The target was a bacterial ACT domain-containing protein.

Target sequence: MPEEIRRVEYFYFWVEDKPGEAARLLGKLKDARVNLLSFNAFPGGGGQSQLTVVPEKPETFVATAKDAGVNPSGRRGCFLVQGDDHAGAAHDVLRRLAEAKVNCVASNGCSSAGGLFGMVIFVKPGDLPAASKALGVR

Starting nanobody, numbered sequentially rather than by an antibody scheme: QVQLVESGGGLVQPGGSLRLSCVASGFTSSSDVFNWFRQAPGKEREFVAGVMVMFDSTYYADSVKGRFTVSRDDAKNTVYLQMNSLKPEDTGVYYCKRRGIFSSDALWGQGTQVTVSS

The two are predicted to dock like this:
């Protein structure tokens, strides 16, 4: 089955690299009903971890994050791929990017109930227009 | 053998600027994390700034926020530290550190001296 590909927006911000800090922020997002389509966290050194989030509603996320005392990055584009065949979808997307000579700088995928999957694909900001064209999205 | 070479240090007056370079021999990967540390005489190394290559995302110690900027030139395998509005407290040896995002193993450069004084 064909995958659905959307251009979505991500933000990153830094939290202390200690237990409970990410949970505190996510609790505030939950209270404000800010849903995340994707989330990851990586340590960066200096006692800080980077959280990278793809909110369903970017404007609401930005307002909630500021109220929570964090300073998110500016908006950045990435791609959300959804479908029911994650191996086939991953191959198709990466092939189309490779044919357009666009490097995928990061990606991660996850399956869900019902045999569905989701995958987020990150490219360099300068490659966003070429990647959008290669993947058939605006 | 992968090595990191810092350069760009020197003597500068308070309020001045310097740009440090960290050249990484060999391949730079999207999974790399680069940090700048500094060490004043008789003190421990302290974190200054960092960049996570995967997202081109940067972060800074509170003492340097707004004055220092990290940037990269991938074609030259180089990470920069632009230091503006320098203060005597910024004096020390500046080190570049590189690790993989999932690795505890790190590479350190030999350091470059920065001296801020009249």
């Amino acid at each position: 089955m064909p995958e659905e590909i959307r251009r979505v927006e991500y933000f990153y911000f830094w939290v202390e690299d200690k237990p409970g800090e990410a949970a505190r922020l996510l609790g505030k997002l939950k209270d404000a009903r800010v849903n995340l389509l994707s989330f990851n966290a990586f340590p960066g050194g200096g006692g800080q971890s980077q959280l990278t989030v793809v909110p369903e509603k970017p404007e609401t996320f930005v307002a909630t994050a500021k109220d929570a005392g964090v300073n998110p990055s500016g908006r950045r584009g990435c791609f959300l791929v959804q479908g029911d065949d994650h191996a086939g979808a991953a191959h198709d997307v990466l092939r189309r990017l490779a044919e357009a000579k666009v490097n995928c700088v990061a990606s991660n995928g996850c399956s869900s109930a019902g045999g569905l999957f989701g995958m987020v694909i990150f490219v360099k900001p300068g490659d966003l227009p070429a990647a959008s064209k290669a993947l058939g999205v605006r | 053998q992968v090595q990191l070479v810092e350069s760009g240090g020197g003597l500068v007056q308070p309020g001045g600027s310097l740009r440090l370079s960290c050249v990484a021999s060999g391949f730079t990967s999207s999974s790399d994390v680069f940090n700048w540390f500094r060490q004043a005489p008789g003190k421990e190394r302290e974190f200054v700034a960092g960049v996570m290559v995967m997202f081109d995302s940067t972060y800074y110690a509170d003492s340097v926020k707004g004055r220092f900027t990290v940037s990269r030139d991938d074609a030259k395998n180089t990470v920069y530290l632009q230091m503006n509005s320098l203060k005597p407290e910024d004096t020390g040896v500046y080190y570049c550190k590189r690790r993989g995002i999932f690795s505890s193993d790190a590479l350190w450069g030999q350091g470059t001296q920065v001296t801020v004084s009249s």

All structures and binding effects described here were computed, not measured.

## Design 1: N35K and D56R

Binder N35 (CDR1) hydrogen-bonded to the target's G44 backbone, and binder D56 (CDR2) grazed target R76. In our computational screen, this pair was predicted to weaken binding greatly, so the starting nanobody remained the current lead. No reliable pose emerged. Lysine may have been too long for the backbone contact, or arginine repelled by R76.

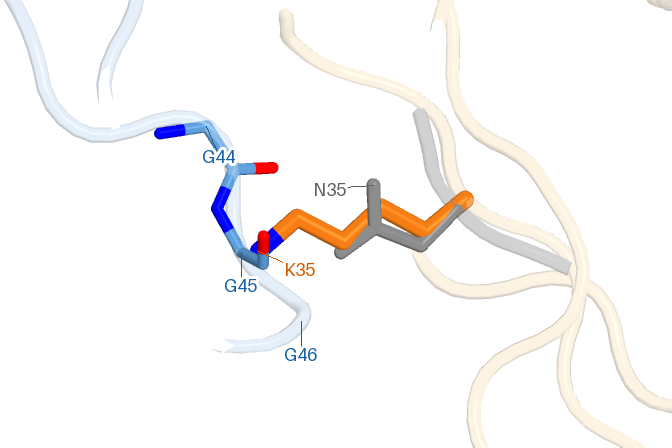
N35K, laid onto the earlier pose, by target G44, G45 and G46, with the old side chain gray, the new one orange and target residues blue. Throughout, dashed lines are the polar contacts of just the one model drawn; some don't hold up in repeat predictions, and the text doesn't count them.

## Design 2: N35Q and S57D

Binder N35 bonded to target G44, while S57 (CDR2) lay against target Y12 and hydrogen-bonded to Q50. These swaps seemed to hurt predicted binding badly. The complex could not be modelled dependably, but both polar contacts may have needed side chains of the original size.

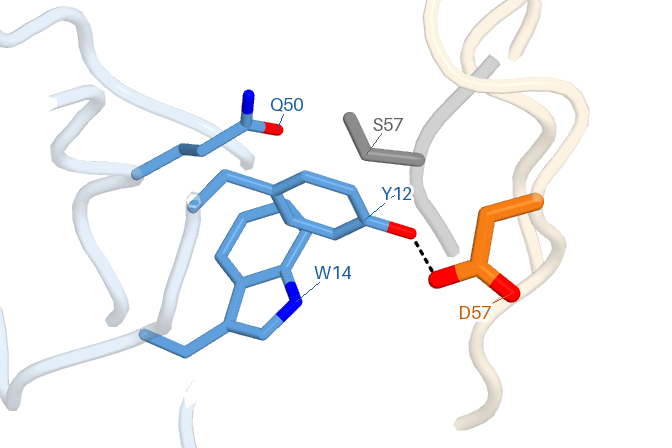
S57D near target Y12, W14 and Q50.

## Design 3: F55S and D56Q

Binder F55 (CDR2) nestled among target Y10, F42, T52 and F122, its backbone bonded to R76, which D56 brushed. The modelled interaction suffered severely, leaving the pose uncertain. Serine probably could not fill that largely aromatic pocket.

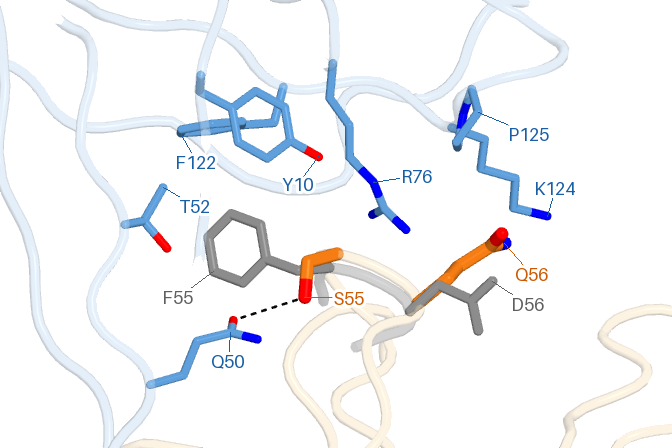
F55S and D56Q near target Y10, T52, R76 and F122.

## Design 4: N35K and S57I

Binder N35 and S57 supplied hydrogen bonds to target G44 and Q50, respectively. The pair was predicted to weaken binding sharply, with no trustworthy pose. Isoleucine cannot replace serine's hydroxyl bond, though N35K could also have been responsible.

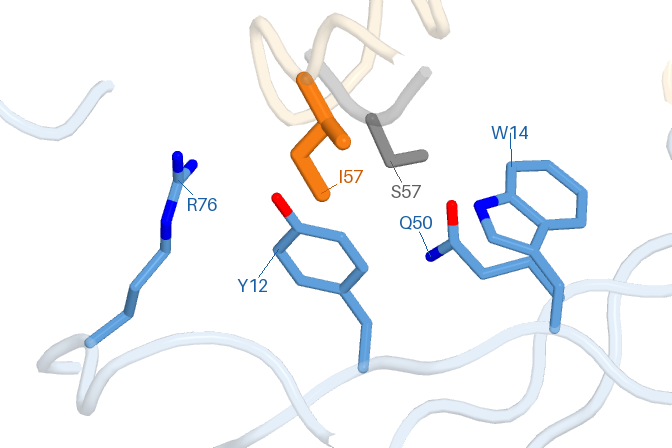
S57I near target Y12, W14 and Q50.

## Design 5: M54G and D56E

In CDR2, binder M54 rested on target A106, and D56 skimmed R76. These swaps seemed to help predicted binding, and the design became the current lead.

G54 lightly touched target V105, K124 and P125, while E56 met P125 and bonded to R76 through its backbone. Binder M52 gained target W14, F55 traded target T52 for V105, and framework D74 formed a salt bridge with target K124. Glycine's small size may have let the loop settle differently, although neither swap was tested alone.

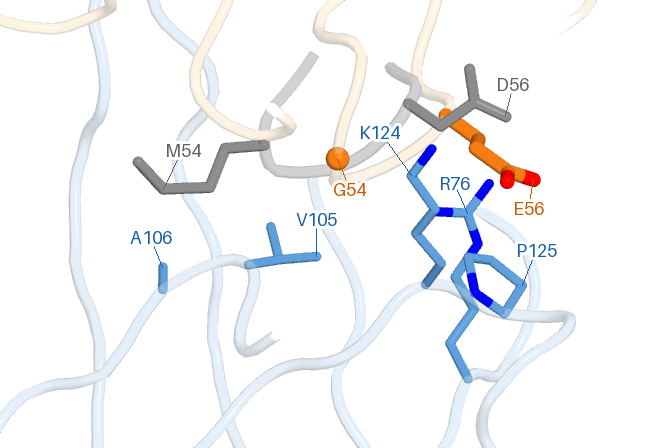
M54G and D56E near target R76, V105, A106, K124 and P125.

## Design 6: N35Q and G54Y

Binder N35 bonded to target G44, and G54 sat just within reach of V105, K124 and P125. The computed interaction suffered heavily, and its geometry was unresolved. Glutamine may have overshot the backbone partner, or tyrosine crowded the space glycine left.

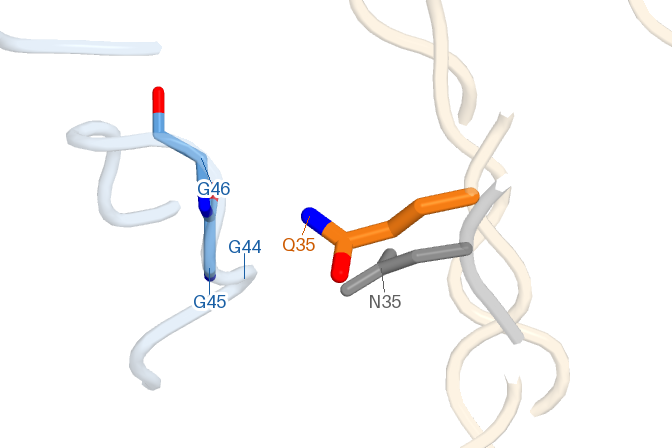
N35Q near target G44, G45 and G46.

## Design 7: S30D and S31R

In CDR1, binder S30 hydrogen-bonded to target N103, while S31 had no lasting partner. The pair was predicted to strengthen binding and was carried forward into the current lead.

D30 formed a salt bridge with target K124, despite lying near the like-charged D127. R31 bonded to the target's C104 backbone and leaned on V105, and binder M52 gained target P43. The swaps plausibly anchored CDR1 through charge pairing and arginine's long reach.

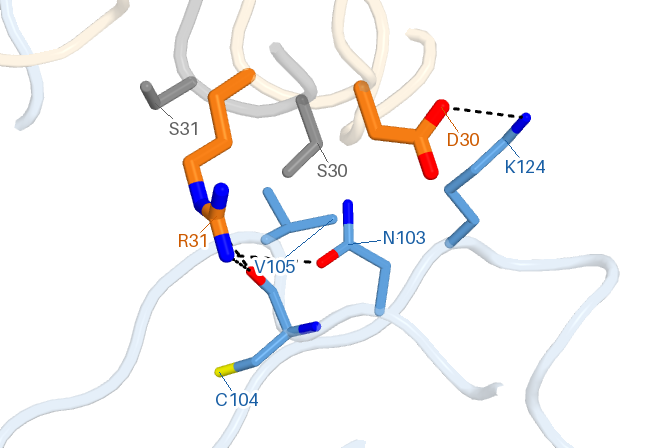
S30D and S31R near target N103, C104, V105 and K124.

## Design 8: M52T and T58Y

In CDR2, binder M52 spanned target W14, F42, P43 and Q50, and the T58 backbone bonded to W14. The swaps seemed to hurt modelled binding greatly.

T52 kept F42 and hydrogen-bonded to Q50 but lost W14 and P43. Y58 only grazed target Y12 and W14, without the backbone bond, and binder Y59 lost a bond to target G44. Threonine was probably too short to replace methionine, and tyrosine may have shifted the strand.

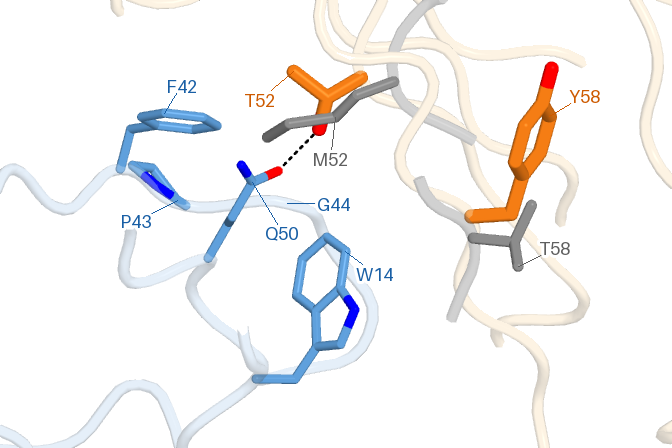
M52T and T58Y near target W14, F42, P43 and Q50.

## Design 9: F55V and T58I

Binder F55 contacted target Y10, F42, Q50, V105 and F122, and T58 held W14 through its backbone. The predicted interaction suffered greatly, and no credible pose was found. Valine is hydrophobic but was likely too small for the pocket; isoleucine's share remained unknown.

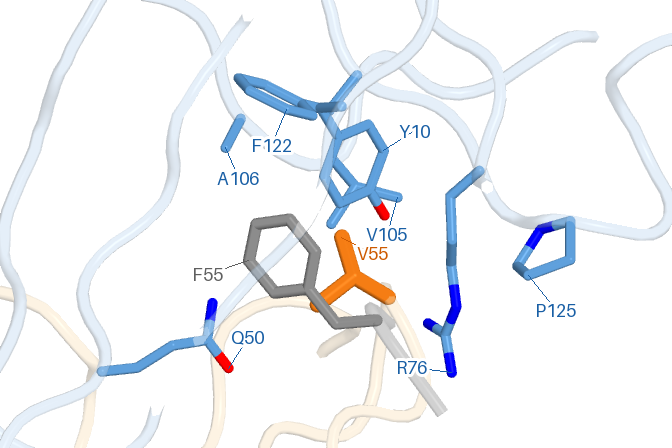
F55V near target Y10, Q50, V105 and F122.

## Design 10: F55L and I101T

Binder F55 occupied the aromatic pocket, and I101 (CDR3) lay on target F42. Our screen predicted much weaker binding for this pair.

L55 retained target F42, V105, F122 and the backbone bond to R76, but lost Y10 and Q50. T101 moved from F42 to target P43. Both smaller side chains probably covered the aromatic surface less well.

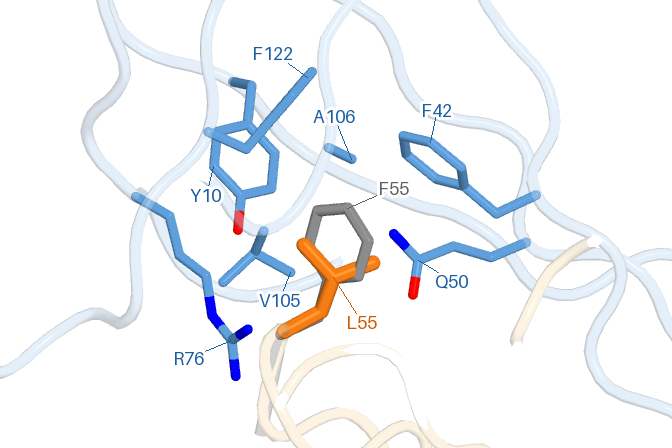
F55L near target Y10, F42, Q50, V105 and F122.

## Design 11: D30S and F55Y

Binder D30 paired with target K124, and F55 sat in the pocket lined by F42. These swaps seemed to hurt predicted binding considerably.

S30 lost the salt bridge and merely brushed target N103 and C104. Y55 kept target Y10, V105 and F122 but lost F42 and Q50. The added hydroxyl may have displaced the ring, though the missing charge could also explain the drop.

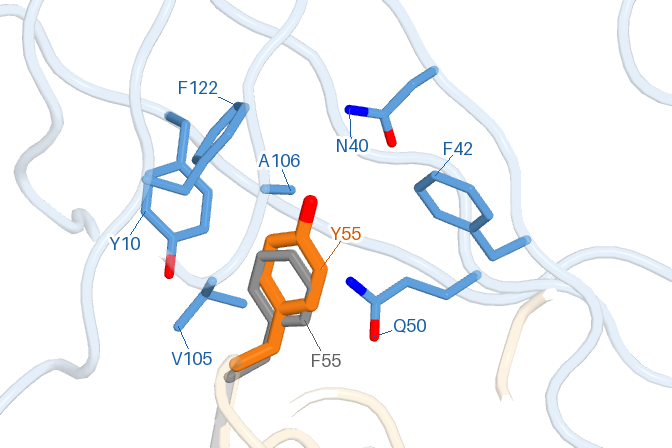
F55Y near target Y10, F42, Q50, V105 and F122.

## Design 12: S57E and I101H

Binder S57 touched target Y12 and bonded to Q50, while I101 covered F42. The modelled interaction suffered severely, with no dependable placement of the binder. Glutamate may have been too large for serine's site, or histidine too polar against F42.

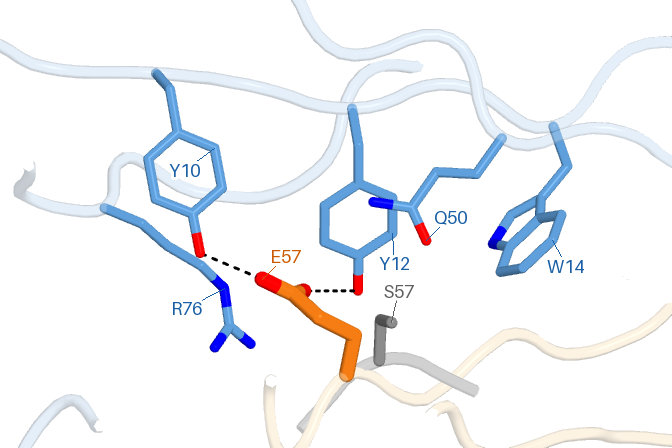
S57E near target Y12, W14 and Q50.

## Design 13: F55L and E56Q

Binder F55 filled the pocket, and neighbouring E56 touched target P125 and bonded to R76 through its backbone. The pair was predicted to weaken binding markedly.

Q56 preserved both contacts, whereas L55 lost target Y10, Q50 and F122. That suggested poor pocket filling again, although removing a negative charge near R76 may have contributed.

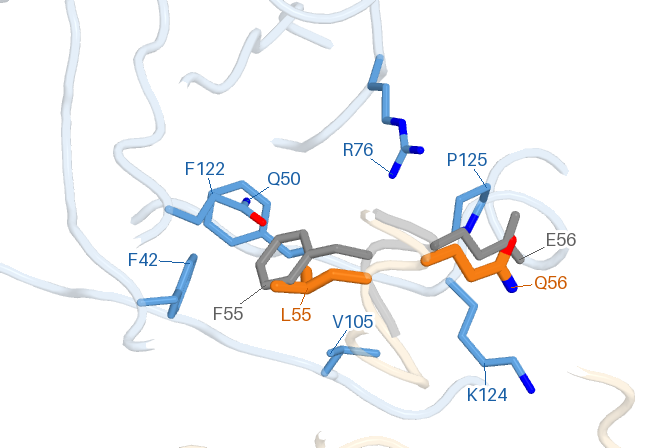
F55L and E56Q near target F42, R76, F122 and P125.

## Design 14: Y59H and G100R

Binder Y59 (CDR2) lay against target W14, G44 and Q48 and bonded to the G44 backbone. G100 (CDR3) made no persistent contact. The swaps seemed to help computed binding, and both joined the current lead.

H59 kept tyrosine's contacts and added a bond to the target's G45 backbone, perhaps because its compact ring offers two polar nitrogens. Binder F47 gained target G45, and R99 came to rest on target P43 as M52 left it. R100 found no steady partner, so contacts did not explain any part it played.

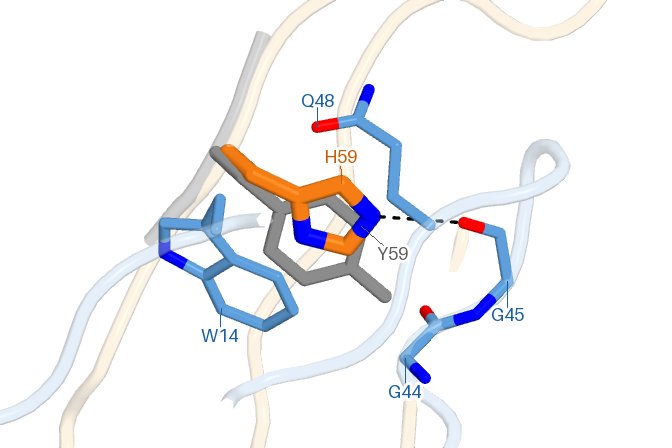
Y59H near target W14, G44, G45 and Q48.

## Design 15: D30Y and R99P

Binder D30 bonded to target N103 and paired with K124. R99 (CDR3) lay on target P43 and bonded to its backbone. The predicted interaction suffered, though less than in the other setbacks so far.

Y30 gave up the salt bridge but covered target N103, C104 and V105, bonding to the C104 backbone. P99 touched target G45 instead of P43, and binder I101 and F102 both lost target F42. Proline may have reshaped CDR3, with the new CDR1 contacts partly compensating.

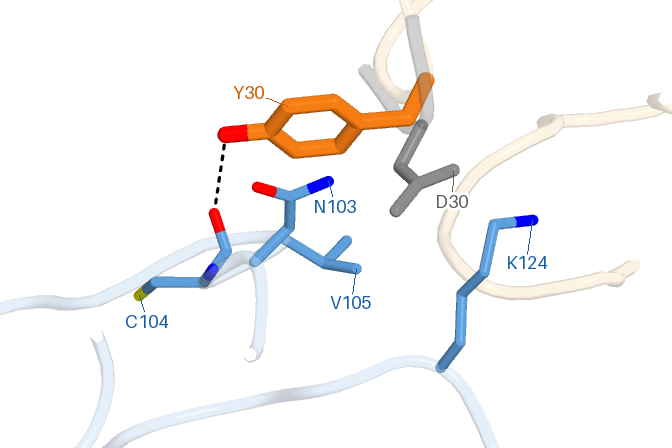
D30Y near target N103, C104, V105 and K124.

## Design 16: G54Y and R99H

Binder G54 skirted target V105 and V123 to P125, and R99 held the P43 backbone. In our computational screen, this pair was predicted to weaken binding greatly.

Y54 pressed against target V105 and A106, while H99 only brushed P43 and G45. Binder H59 lost its bond to target G45. Histidine likely lacked arginine's reach, and tyrosine's bulk may have nudged CDR2.

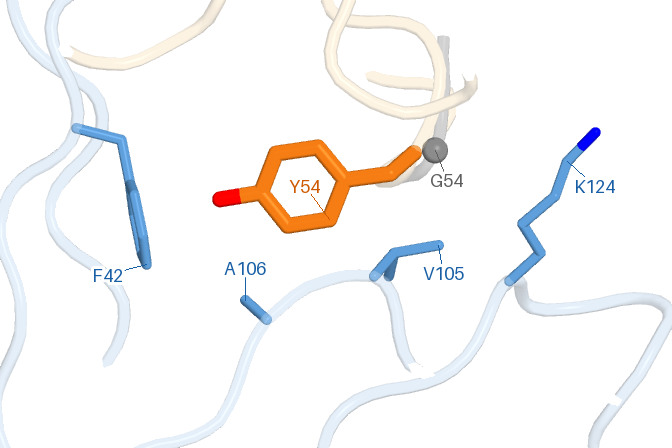
G54Y near target V105, A106 and K124.

## Design 17: G54L and R99E

Again, binder G54 lay lightly by target V105, and R99 bonded to P43. The swaps seemed to hurt predicted binding badly.

L54 leaned on V105, and E99 shifted to target G45 and bonded to the G46 backbone. New backbone bonds appeared elsewhere, but binder D30 lost its bond to target N103. Glutamate cannot donate a hydrogen bond to the P43 carbonyl, which may have mattered alongside leucine's bulk.

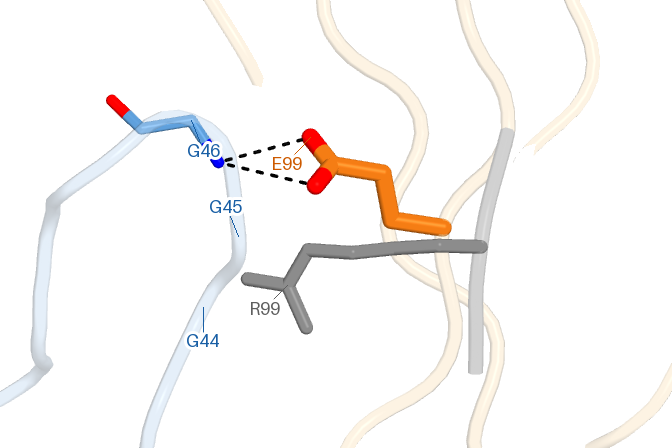
R99E, with the old binder laid onto the new pose, near target G44, G45 and G46.

## Design 18: R31W and M52T

Binder R31 bonded to the target's C104 backbone, and M52 bridged W14, F42 and Q50. The modelled interaction suffered heavily.

W31 lost that bond and scarcely reached target V105. T52 kept only F42, and binder F55 lost target Q50. As in design 8, shortening methionine probably thinned the central packing, though it was never tested alone.

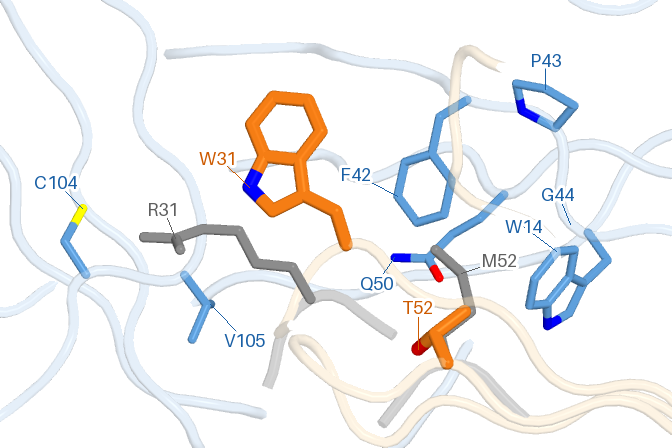
R31W and M52T near target W14, F42, Q50, C104 and V105.

## What the predictions favor

Design 14 was the best overall, with far stronger predicted binding than the start and a confidently modelled interface. It carried S30D, S31R, M54G, D56E, Y59H and G100R.

Final sequence: QVQLVESGGGLVQPGGSLRLSCVASGFTSDRDVFNWFRQAPGKEREFVAGVMVGFESTHYADSVKGRFTVSRDDAKNTVYLQMNSLKPEDTGVYYCKRRRIFSSDALWGQGTQVTVSS

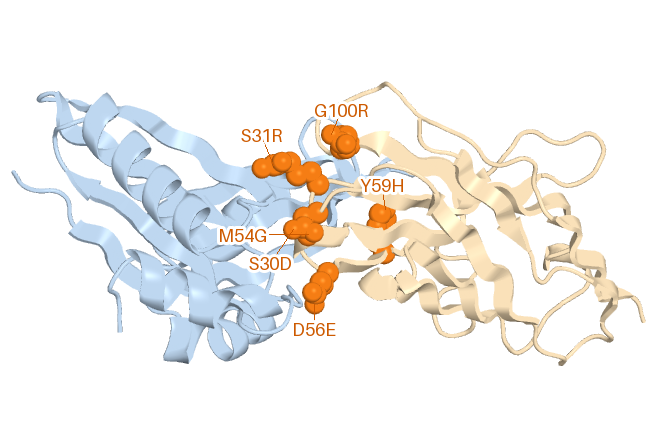
The whole final complex, with the target pale blue, the binder pale orange and the changed side chains as orange spheres.

Because swaps came in pairs, each preference is an inference. The predictions favor a hydrophobic centre: phenylalanine at binder position 55 among target Y10, F42, V105 and F122, a long methionine at 52, and I101 and F102 against target F42. In the same CDR2 loop, they favor glycine at 54, glutamate at 56 near target R76, a small hydroxyl at 57 for target Q50, and threonine at 58, whose backbone meets target W14.

The target's P43 to G45 backbone appears to want well-placed hydrogen-bond donors, supplied by binder N35, H59 and R99. In CDR1, the predictions favor an acid at 30, joining binder D74 at target K124, and arginine at 31 for the target's C104 backbone.

They argue against smaller side chains or tyrosine at 55, shortening 52, bulk at 54, 57 or 58, lengthening 35, polar residues at 101, and replacing R99.